# Antibody Fv variants against Pol4

The target was the DNA polymerase type-X family protein Pol4 from *Schizosaccharomyces pombe*.

Target sequence: MKILASSTNYVLHNRLSNSQYEDARSKIVNFGGEFTNDAAKADYIFVNYSQINRVRRELRTIGTPLETCVSCKLIVKIDWLNEPKESLTPGNPYVIWH

Starting Fv, numbered sequentially along its heavy (H:) and light (L:) chains: VH: QVQLQQWGAGLLKPSETLSLTCAVYGGSFSDYYWSWIRQPPGKGLEWIGEIDHSGSTNYNPSLKSRVTISVETSKNQFSLKLSSVTAADTAVYYCARFDYTWDYFDYWGRGTLVTVSS VL: DIEMTQSPDSLAVSLGERATINCRSSQSVLYSSDNKNYLAWYQQNPGQPPKLLIYWASTRESGVPDRFSGSGSGTDFTLTISSLQAEDVAVYYCQQYYSTPLTFGQGTKVEIK

The two are predicted to dock like this:
């Protein structure tokens, strides 16, 4: 529960079914994080992509380009939520941007 | 070298559903966006929408209520359905690959003229 | 949606002379994170699909003759054909890929005067 304590978290819905999206939201809460529907307010953005440039275009498309997220620290592959063995740092293998 | 081949019915009546298929040869199906683009005779190009290998789509809002793009990854194929067609939907329809690394449409199908009778 | 407006709609130019086509986007297509303009130019001959000429506003695609050049930034862009050849008679489109929906200009028809 403490691994996401004091964090605000956004999940990019692209490439997720509704059930996968809700499961990700539940895991974030269970790990002590707060969820936001506004990517511009997030500390961490969880995505089902391995390439940052695809994420960048999707964020531009929803009107919250990455440069508008002043609080964003990491963009993280969503599979980290399944196996959160290591804390989120720039060196974490699931991080695709910092 | 990548080749896109497209097929589907070319003559429709109003209210019918347009259905086109595009098959991709000679390249990876993943790591790209697969798009449909149309061009009414003598007019400009309109992007209809795109799909990736996972089935995630983006649609032109002007067409979103009538458009479905689907993918059959095991066959390296993607398809377009446009419901409730009218004469305004008469166009050449192209399938195309969007290269997300270089950010442009690099390979195009030859086009399929779809005529909706008045 | 980012609207793309080209001018002129048609252009008649003598062989060997300069052709200039303008494209304006309703919003900037310059992405500040990488400092690139997400704009492409296409050539379309009758009965054929479009062919890429220029991407990132000014980068020529491989195999495109040097007489084609792109310039501009933000919202204002130009395609120049420095010395028009007979094979350059076509319709030219600008296209933004900054965000979806991906959008094209209405096209500029280039003809021999």
């Amino acid at each position: 529960m403490k691994i996401l304590a004091s964090s605000t978290n956004y999940v990019l819905h692209n490439r997720l079914s509704n059930s996968q999206y809700e499961d990700a939201r539940s895991k974030i809460v269970n790990f002590g994080g707060e969820f936001t529907n506004d990517a511009a307010k997030a500390d961490y953005i969880f995505v089902n992509y391995s390439q940052i440039n695809r994420v960048r275009r999707e964020l531009r498309t929803i009107g919250t380009p990455l440069e508008t997220c002043v609080s964003c620290k990491l963009i993280v592959k969503i599979d980290w939520l399944n196996e959160p063995k290591e804390s989120l740092t720039p060196g974490n293998p699931y991080v695709i941007w910092h | 070298q990548v080749q896109l081949q497209q097929w589907g019915a070319g003559l429709l009546k109003p209210s019918e559903t347009l259905s086109l298929t595009c098959a991709v040869y000679g390249g990876s199906f993943s790591d790209y966006y697969w798009s449909w683009i149309r061009q009414p005779p003598g007019k400009g190009l309109e992007w209809i929408g795109e799909i990736d290998h996972s089935g995630s789509t983006n649609y032109n809002p002007s067409l979103k209520s009538r458009v479905t793009i689907s993918v059959e990854t095991s066959k390296n194929q993607f398809s377009l359905k446009l419901s409730s067609v009218t004469a305004a939907d008469t166009a050449v329809y192209y399938c195309a690959r969007f290269d997300y690394t270089w950010d442009y449409f690099d390979y195009w199908g030859r086009g399929t003229l779809v005529t909706v009778s008045s | 949606d980012i609207e793309m407006t080209q001018s002129p709609d048609s252009l008649a130019v003598s062989l060997g002379e300069r052709a200039t086509i303008n494209c304006r986007s309703s919003q900037s297509v310059l992405y500040s994170s990488d400092n690139k303009n997400y704009l492409a130019w296409y050539q379309q001959n009758p009965g054929q699909p479009p062919k890429l000429l220029i991407y990132w506003a000014s980068t020529r695609e491989s195999g495109v003759p040097d007489r084609f050049s792109g310039s501009g930034s933000g919202t204002d862009f130009t395609l120049t054909i420095s010395s028009l050849q007979a094979e350059d008679v076509a319709v030219y489109y600008c296209q933004q890929y900054y965000s979806t929906p991906l959008t094209f200009g209405q096209g500029t028809k280039v003809e021999i005067k």

All structures and binding outcomes described here were computed predictions rather than measurements.

## 1. Asparagine at L:99

The first mutant carried asparagine in place of L:Ser99 in CDR-L3. The serine had no assignable partners, because the starting Fv could not be placed reliably on Pol4. The mutant ranked just as poorly and was no easier to place, so the start remained the working design.

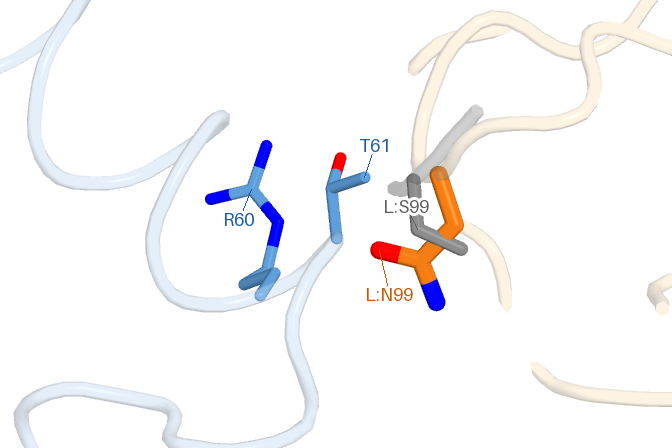
Asparagine (orange) in place of L:Ser99 (gray), with target residues Arg60 and Thr61 (blue). Here and below, any dashes link polar atoms that lie close in one sampled model; some don't hold up in repeat predictions, and the text doesn't count them.

## 2. Glutamine at L:98

Glutamine was introduced in place of the neighboring L:Tyr98, whose contacts were likewise undefined. The ranking stayed equally low, and the binding geometry remained uncertain.

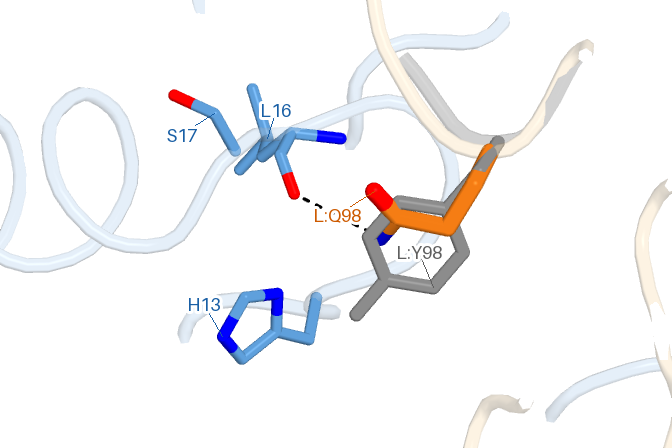
Glutamine in place of L:Tyr98, overlaid in the mutant's pose with target His13, Leu16 and Ser17.

## 3. Isoleucine at H:98

In CDR-H3, isoleucine was put in place of H:Phe98, which also had no established partner. This mutation was computed to be favorable and entered the working design. The Fv could now be placed, with the isoleucine just grazing target Arg54. So slight a contact suggested an indirect effect, perhaps a smaller side chain letting the loop settle differently.

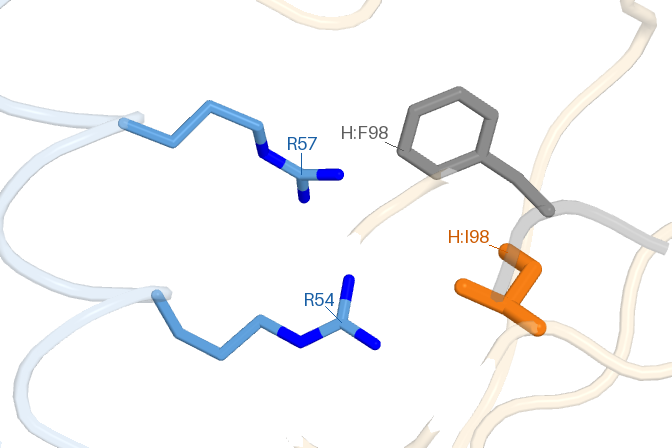
Isoleucine in place of H:Phe98, with target Arg54 and Arg57.

## 4. Valine at L:99

This mutant had valine in place of L:Ser99, which now rested against target Thr61. It ranked lower and was set aside. Valine reached target Arg60 as well as Thr61, and H:Ser56 gained a hydrogen bond to the backbone of target Arg15. However, hydrogen bonds were lost between the H:Asp99 backbone and target Arg54, and between L:Thr100 and target Thr61. These losses may have outweighed the gains.

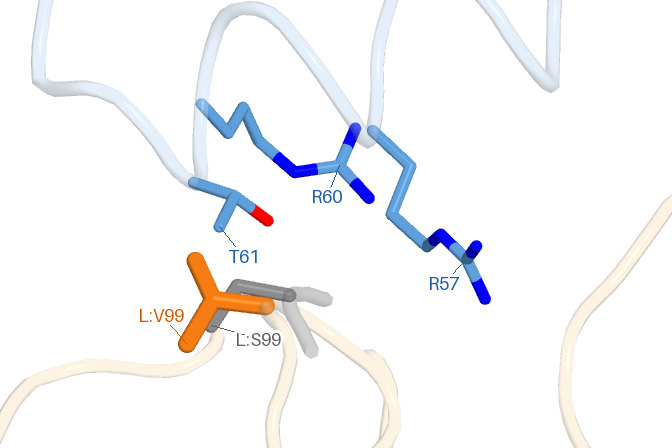
Valine in place of L:Ser99, with target Arg57, Arg60 and Thr61.

## 5. Glutamine at H:100

Glutamine was tested in place of H:Tyr100, a CDR-H3 residue whose backbone hydrogen-bonded to target Arg54. By the model, this mutant was far more likely to bind, and it became the working design. The backbone now bonded to target Gln51, and H:Glu50 no longer lay close to target Glu58. Relief of this repulsion between negative charges may have contributed, since the glutamine side chain showed no bond of its own.

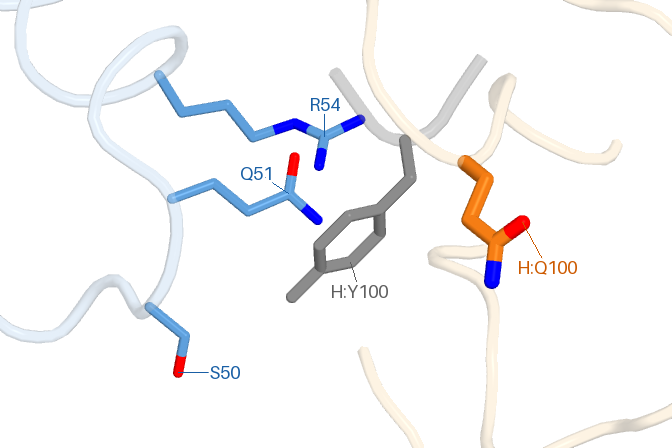
Glutamine in place of H:Tyr100, with target Ser50, Gln51 and Arg54.

## 6. Mutations at H:98, H:100 and L:98

This mutant combined leucine in place of H:Ile98, tyrosine in place of H:Gln100 and tryptophan in place of L:Tyr98. On the target, the isoleucine had grazed Arg54, the glutamine had bonded to Gln51, and L:Tyr98 had held Arg60 through packing and a backbone hydrogen bond. The calculation disfavored the combination.

The Fv adopted a different pose, in which the tryptophan lay against target His13 and Asn14 and bonded to the backbones of Arg15 and Leu16. H:Leu98 had no stable partner, and the H:Tyr100 backbone bonded to target Arg54. The bulky indole may have encouraged the move, although its effect was not isolated.

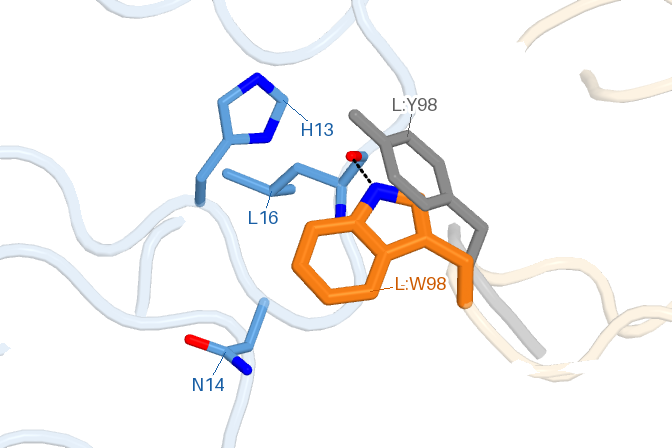
Tryptophan in place of L:Tyr98, overlaid in the mutant's pose with target His13, Asn14 and Leu16.

## 7. Mutations at H:98, H:100 and H:102

Leucine in place of H:Ile98 and tyrosine in place of H:Gln100 were next joined by tyrosine in place of H:Trp102. The tryptophan had packed against target Asn53 while its backbone bonded to Arg54. This mutant ranked below the working design. Both tyrosines bonded to target Arg54 through their backbones and the leucine brushed it, but the former contacts with Gln51 and Asn53 were gone. Either loss could have mattered.

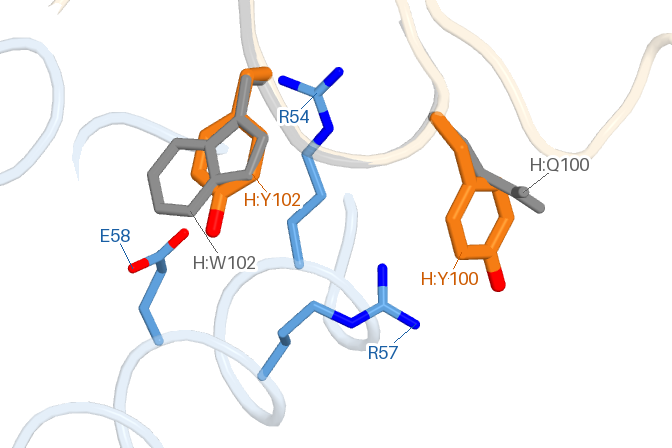
Tyrosines in place of H:Trp102 and H:Gln100, overlaid in the mutant's pose with target Arg54, Arg57 and Glu58.

## 8. Mutations at H:31, H:98, H:100 and L:32

The same H:Leu98 and H:Tyr100 mutations were combined with asparagine in place of H:Asp31 and threonine in place of L:Ser32, neither of which had touched Pol4 consistently. The ranking was essentially unchanged, and the working design was retained.

H:Asn31 and L:Thr32 also lacked steady contacts. The H:Tyr100 backbone bonded to target Gln51 and Arg54, while H:Leu98 brushed Arg54 and Arg57. Elsewhere, H:Tyr33 met target Tyr49, and H:Asp52 and H:Ser56 engaged target Arg15. The contacts did not explain why these additions brought no benefit.

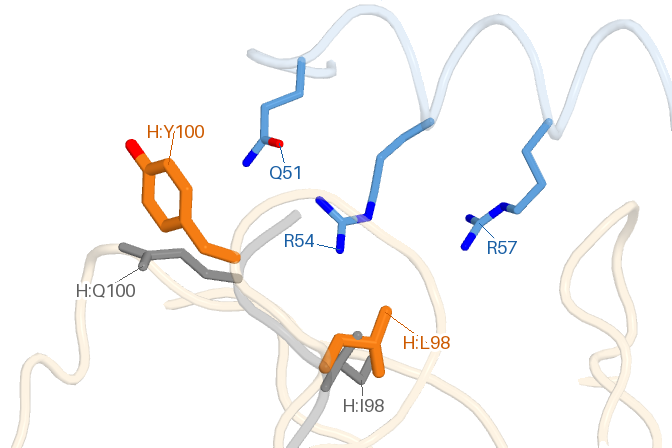
Tyrosine in place of H:Gln100 and leucine in place of H:Ile98, with target Gln51, Arg54 and Arg57.

## 9. Mutations at H:98 and L:99

Leucine in place of H:Ile98, at the edge of target Arg54, was paired with isoleucine in place of L:Ser99, which touched target Thr61. The pair was favored by the calculation, and both mutations were carried forward.

Leucine still only grazed Arg54, whereas L:Ile99 packed against target Arg60 and Thr61, and H:Tyr33 against target Tyr49. A nonpolar side chain may have suited the arginine's aliphatic stem and the threonine's methyl group. Yet valine had reached the same residues and ranked lower, so the gain may have required isoleucine's extra length, the accompanying leucine, or both.

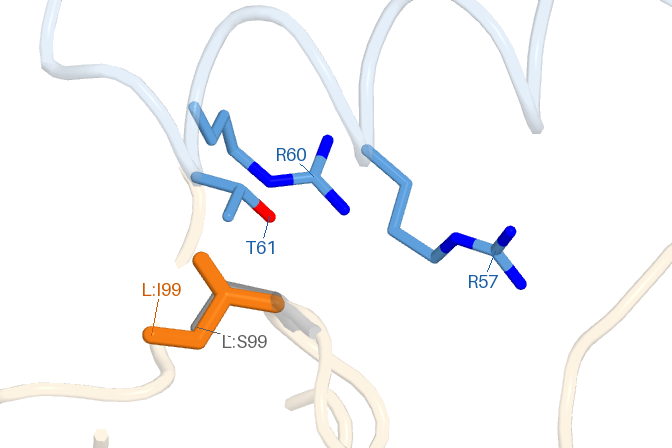
Isoleucine in place of L:Ser99, with target Arg57, Arg60 and Thr61.

## 10. Mutations at H:31, H:100 and L:99

This mutant had asparagine in place of H:Asp31, tyrosine in place of H:Gln100 and threonine in place of L:Ile99. The aspartate had no lasting contact, the glutamine backbone now bonded to target Gln51 and Arg54, and the isoleucine covered target Arg60 and Thr61. The combination was computed to be strongly unfavorable, and no reliable pose remained. Because the heavy-chain mutations had been tolerated in mutant 8, the smaller, polar threonine was a plausible but unproven cause.

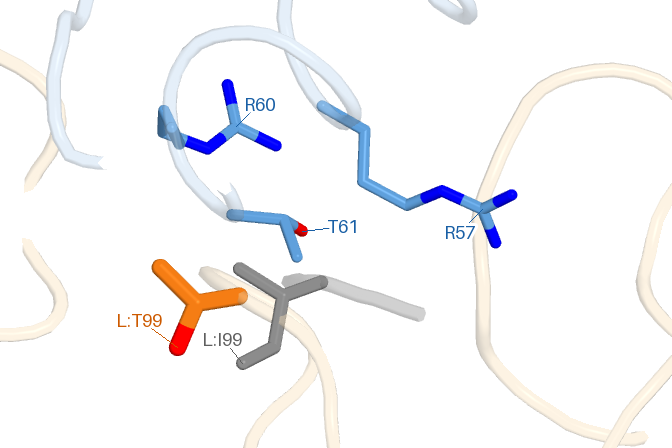
Threonine in place of L:Ile99, with target Arg57, Arg60 and Thr61.

## 11. Mutations at H:101, L:31 and L:98

The mutations were tryptophan in place of H:Thr101, aspartate in place of L:Tyr31 and arginine in place of L:Tyr98. On the target, H:Thr101 had touched Asn53 and L:Tyr98 had held Arg60. L:Tyr31, in CDR-L1, had hydrogen-bonded to Arg56 and Glu67 and packed against Arg60 and Glu67. The model judged this mutant less likely to bind.

The tryptophan lay against target Gln51. Target Arg60 gained a salt bridge with L:Asp31 and packing from L:Tyr38, but L:Arg98, while preserving the old contacts, brought a positive charge beside it. Hydrogen bonds from H:Gln100 to target Arg54 and from L:Ser33 to target Glu67 disappeared. Repulsion and lost bonds probably outweighed the salt bridge.

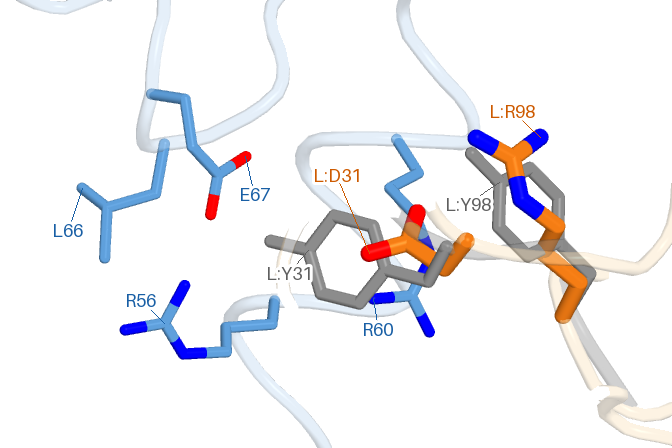
Aspartate in place of L:Tyr31 and arginine in place of L:Tyr98, with target Arg56, Arg60, Leu66 and Glu67.

## 12. Mutations at H:58, L:97 and L:98

Leucine in place of H:Asn58 accompanied lysine in place of L:Tyr97 and glutamate in place of L:Tyr98. The CDR-H2 asparagine had hydrogen-bonded to target Asn14 and Glu58, L:Tyr97 had skimmed target Arg57 and Arg60, and L:Tyr98 had engaged Arg60. The mutant ranked far lower and could not be placed with confidence. Leucine's inability to form side-chain hydrogen bonds and the removal of aromatic rings were both possible causes.

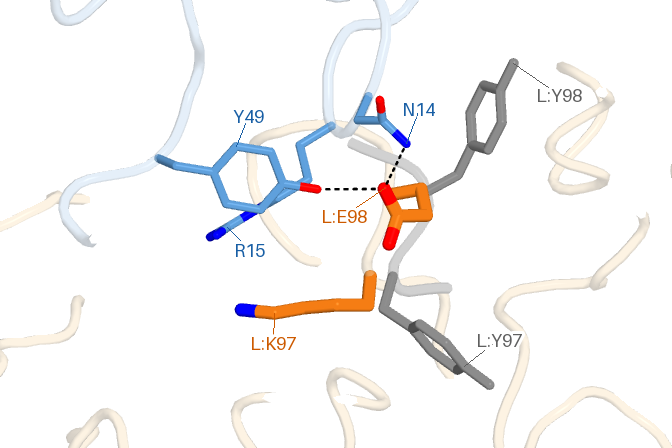
Glutamate in place of L:Tyr98 and lysine in place of L:Tyr97, overlaid in the mutant's pose with target Asn14, Arg15 and Tyr49.

## 13. Mutations at H:100, L:33 and L:99

This mutant carried tyrosine in place of H:Gln100, threonine in place of L:Ser33 and serine in place of L:Ile99. The old residues' target partners were, respectively, Gln51 and Arg54; Glu67; and Arg60 and Thr61. The calculation strongly disfavored it. Threonine preserved the Glu67 contacts, but tyrosine bonded only to Gln51 and serine touched only Thr61. A looser hold on Arg54 and Arg60 may have been responsible.

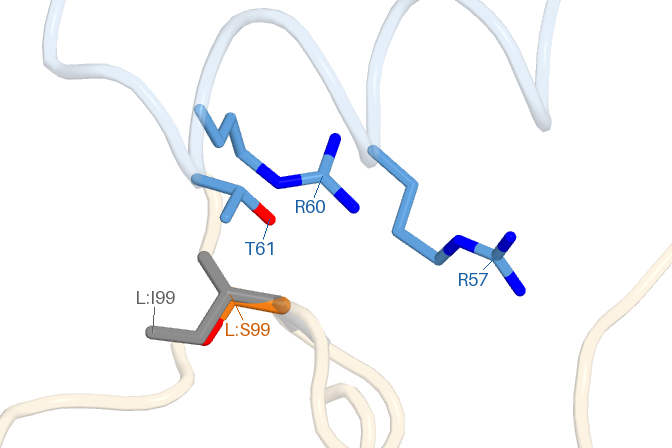
Serine in place of L:Ile99, with target Arg57, Arg60 and Thr61.

## 14. Tyrosine at H:100

Tyrosine alone was tested in place of H:Gln100, whose backbone bonded to target Gln51 and Arg54. It ranked slightly lower, and glutamine was kept. The same bonds persisted, leaving the difference unexplained. Glutamine's large advantage in mutant 5 thus appeared to depend on context, and tyrosine by itself did not account for the steep falls of mutants 10 and 13.

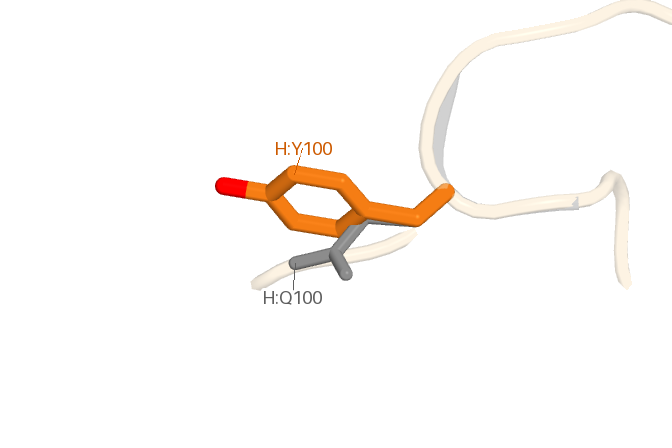
Tyrosine in place of H:Gln100.

## The final design and what the predictions favored

Mutant 9 was the best design overall, ranking far above the start with a confidently predicted interface. It carried leucine in place of H:Phe98, glutamine in place of H:Tyr100 and isoleucine in place of L:Ser99.

Final sequence: VH: QVQLQQWGAGLLKPSETLSLTCAVYGGSFSDYYWSWIRQPPGKGLEWIGEIDHSGSTNYNPSLKSRVTISVETSKNQFSLKLSSVTAADTAVYYCARLDQTWDYFDYWGRGTLVTVSS VL: DIEMTQSPDSLAVSLGERATINCRSSQSVLYSSDNKNYLAWYQQNPGQPPKLLIYWASTRESGVPDRFSGSGSGTDFTLTISSLQAEDVAVYYCQQYYITPLTFGQGTKVEIK

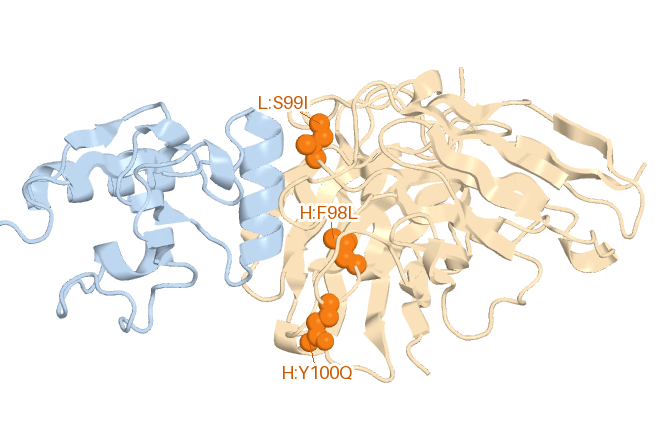
The final complex, with Pol4 in pale blue, the Fv in pale orange and side chains differing from the start as orange spheres.

The predictions favored acidic heavy-chain residues opposite the target's arginines, with salt bridges from H:Glu50 to Arg57, H:Asp52 to Arg15, and H:Asp103 to Arg54 and Arg57. Small polar side chains added hydrogen bonds to the target, from H:Ser56 to Asn48 and from H:Asn58 to Asn14 and Glu58. The CDR-H3 backbone held target Gln51 and Arg54, best with aliphatic H:98 and glutamine at H:100. H:Thr101 and H:Trp102 covered target Asn53, and aromatic H:Tyr33 covered Tyr49 and Arg54.

On the light chain, the predictions favored uncharged packing around target Arg60 from L:Tyr31, L:Tyr98 and L:Ile99, with hydroxyl-bearing L:Ser33 and L:Thr100 facing target Glu67 and Glu58. They disfavored phenylalanine at H:98 and valine at L:99. On the weaker evidence of combined mutations, they also argued against small polar residues at L:99, charges in place of the light-chain tyrosines, tryptophan at L:98, and the loss of H:Asn58 or H:Trp102.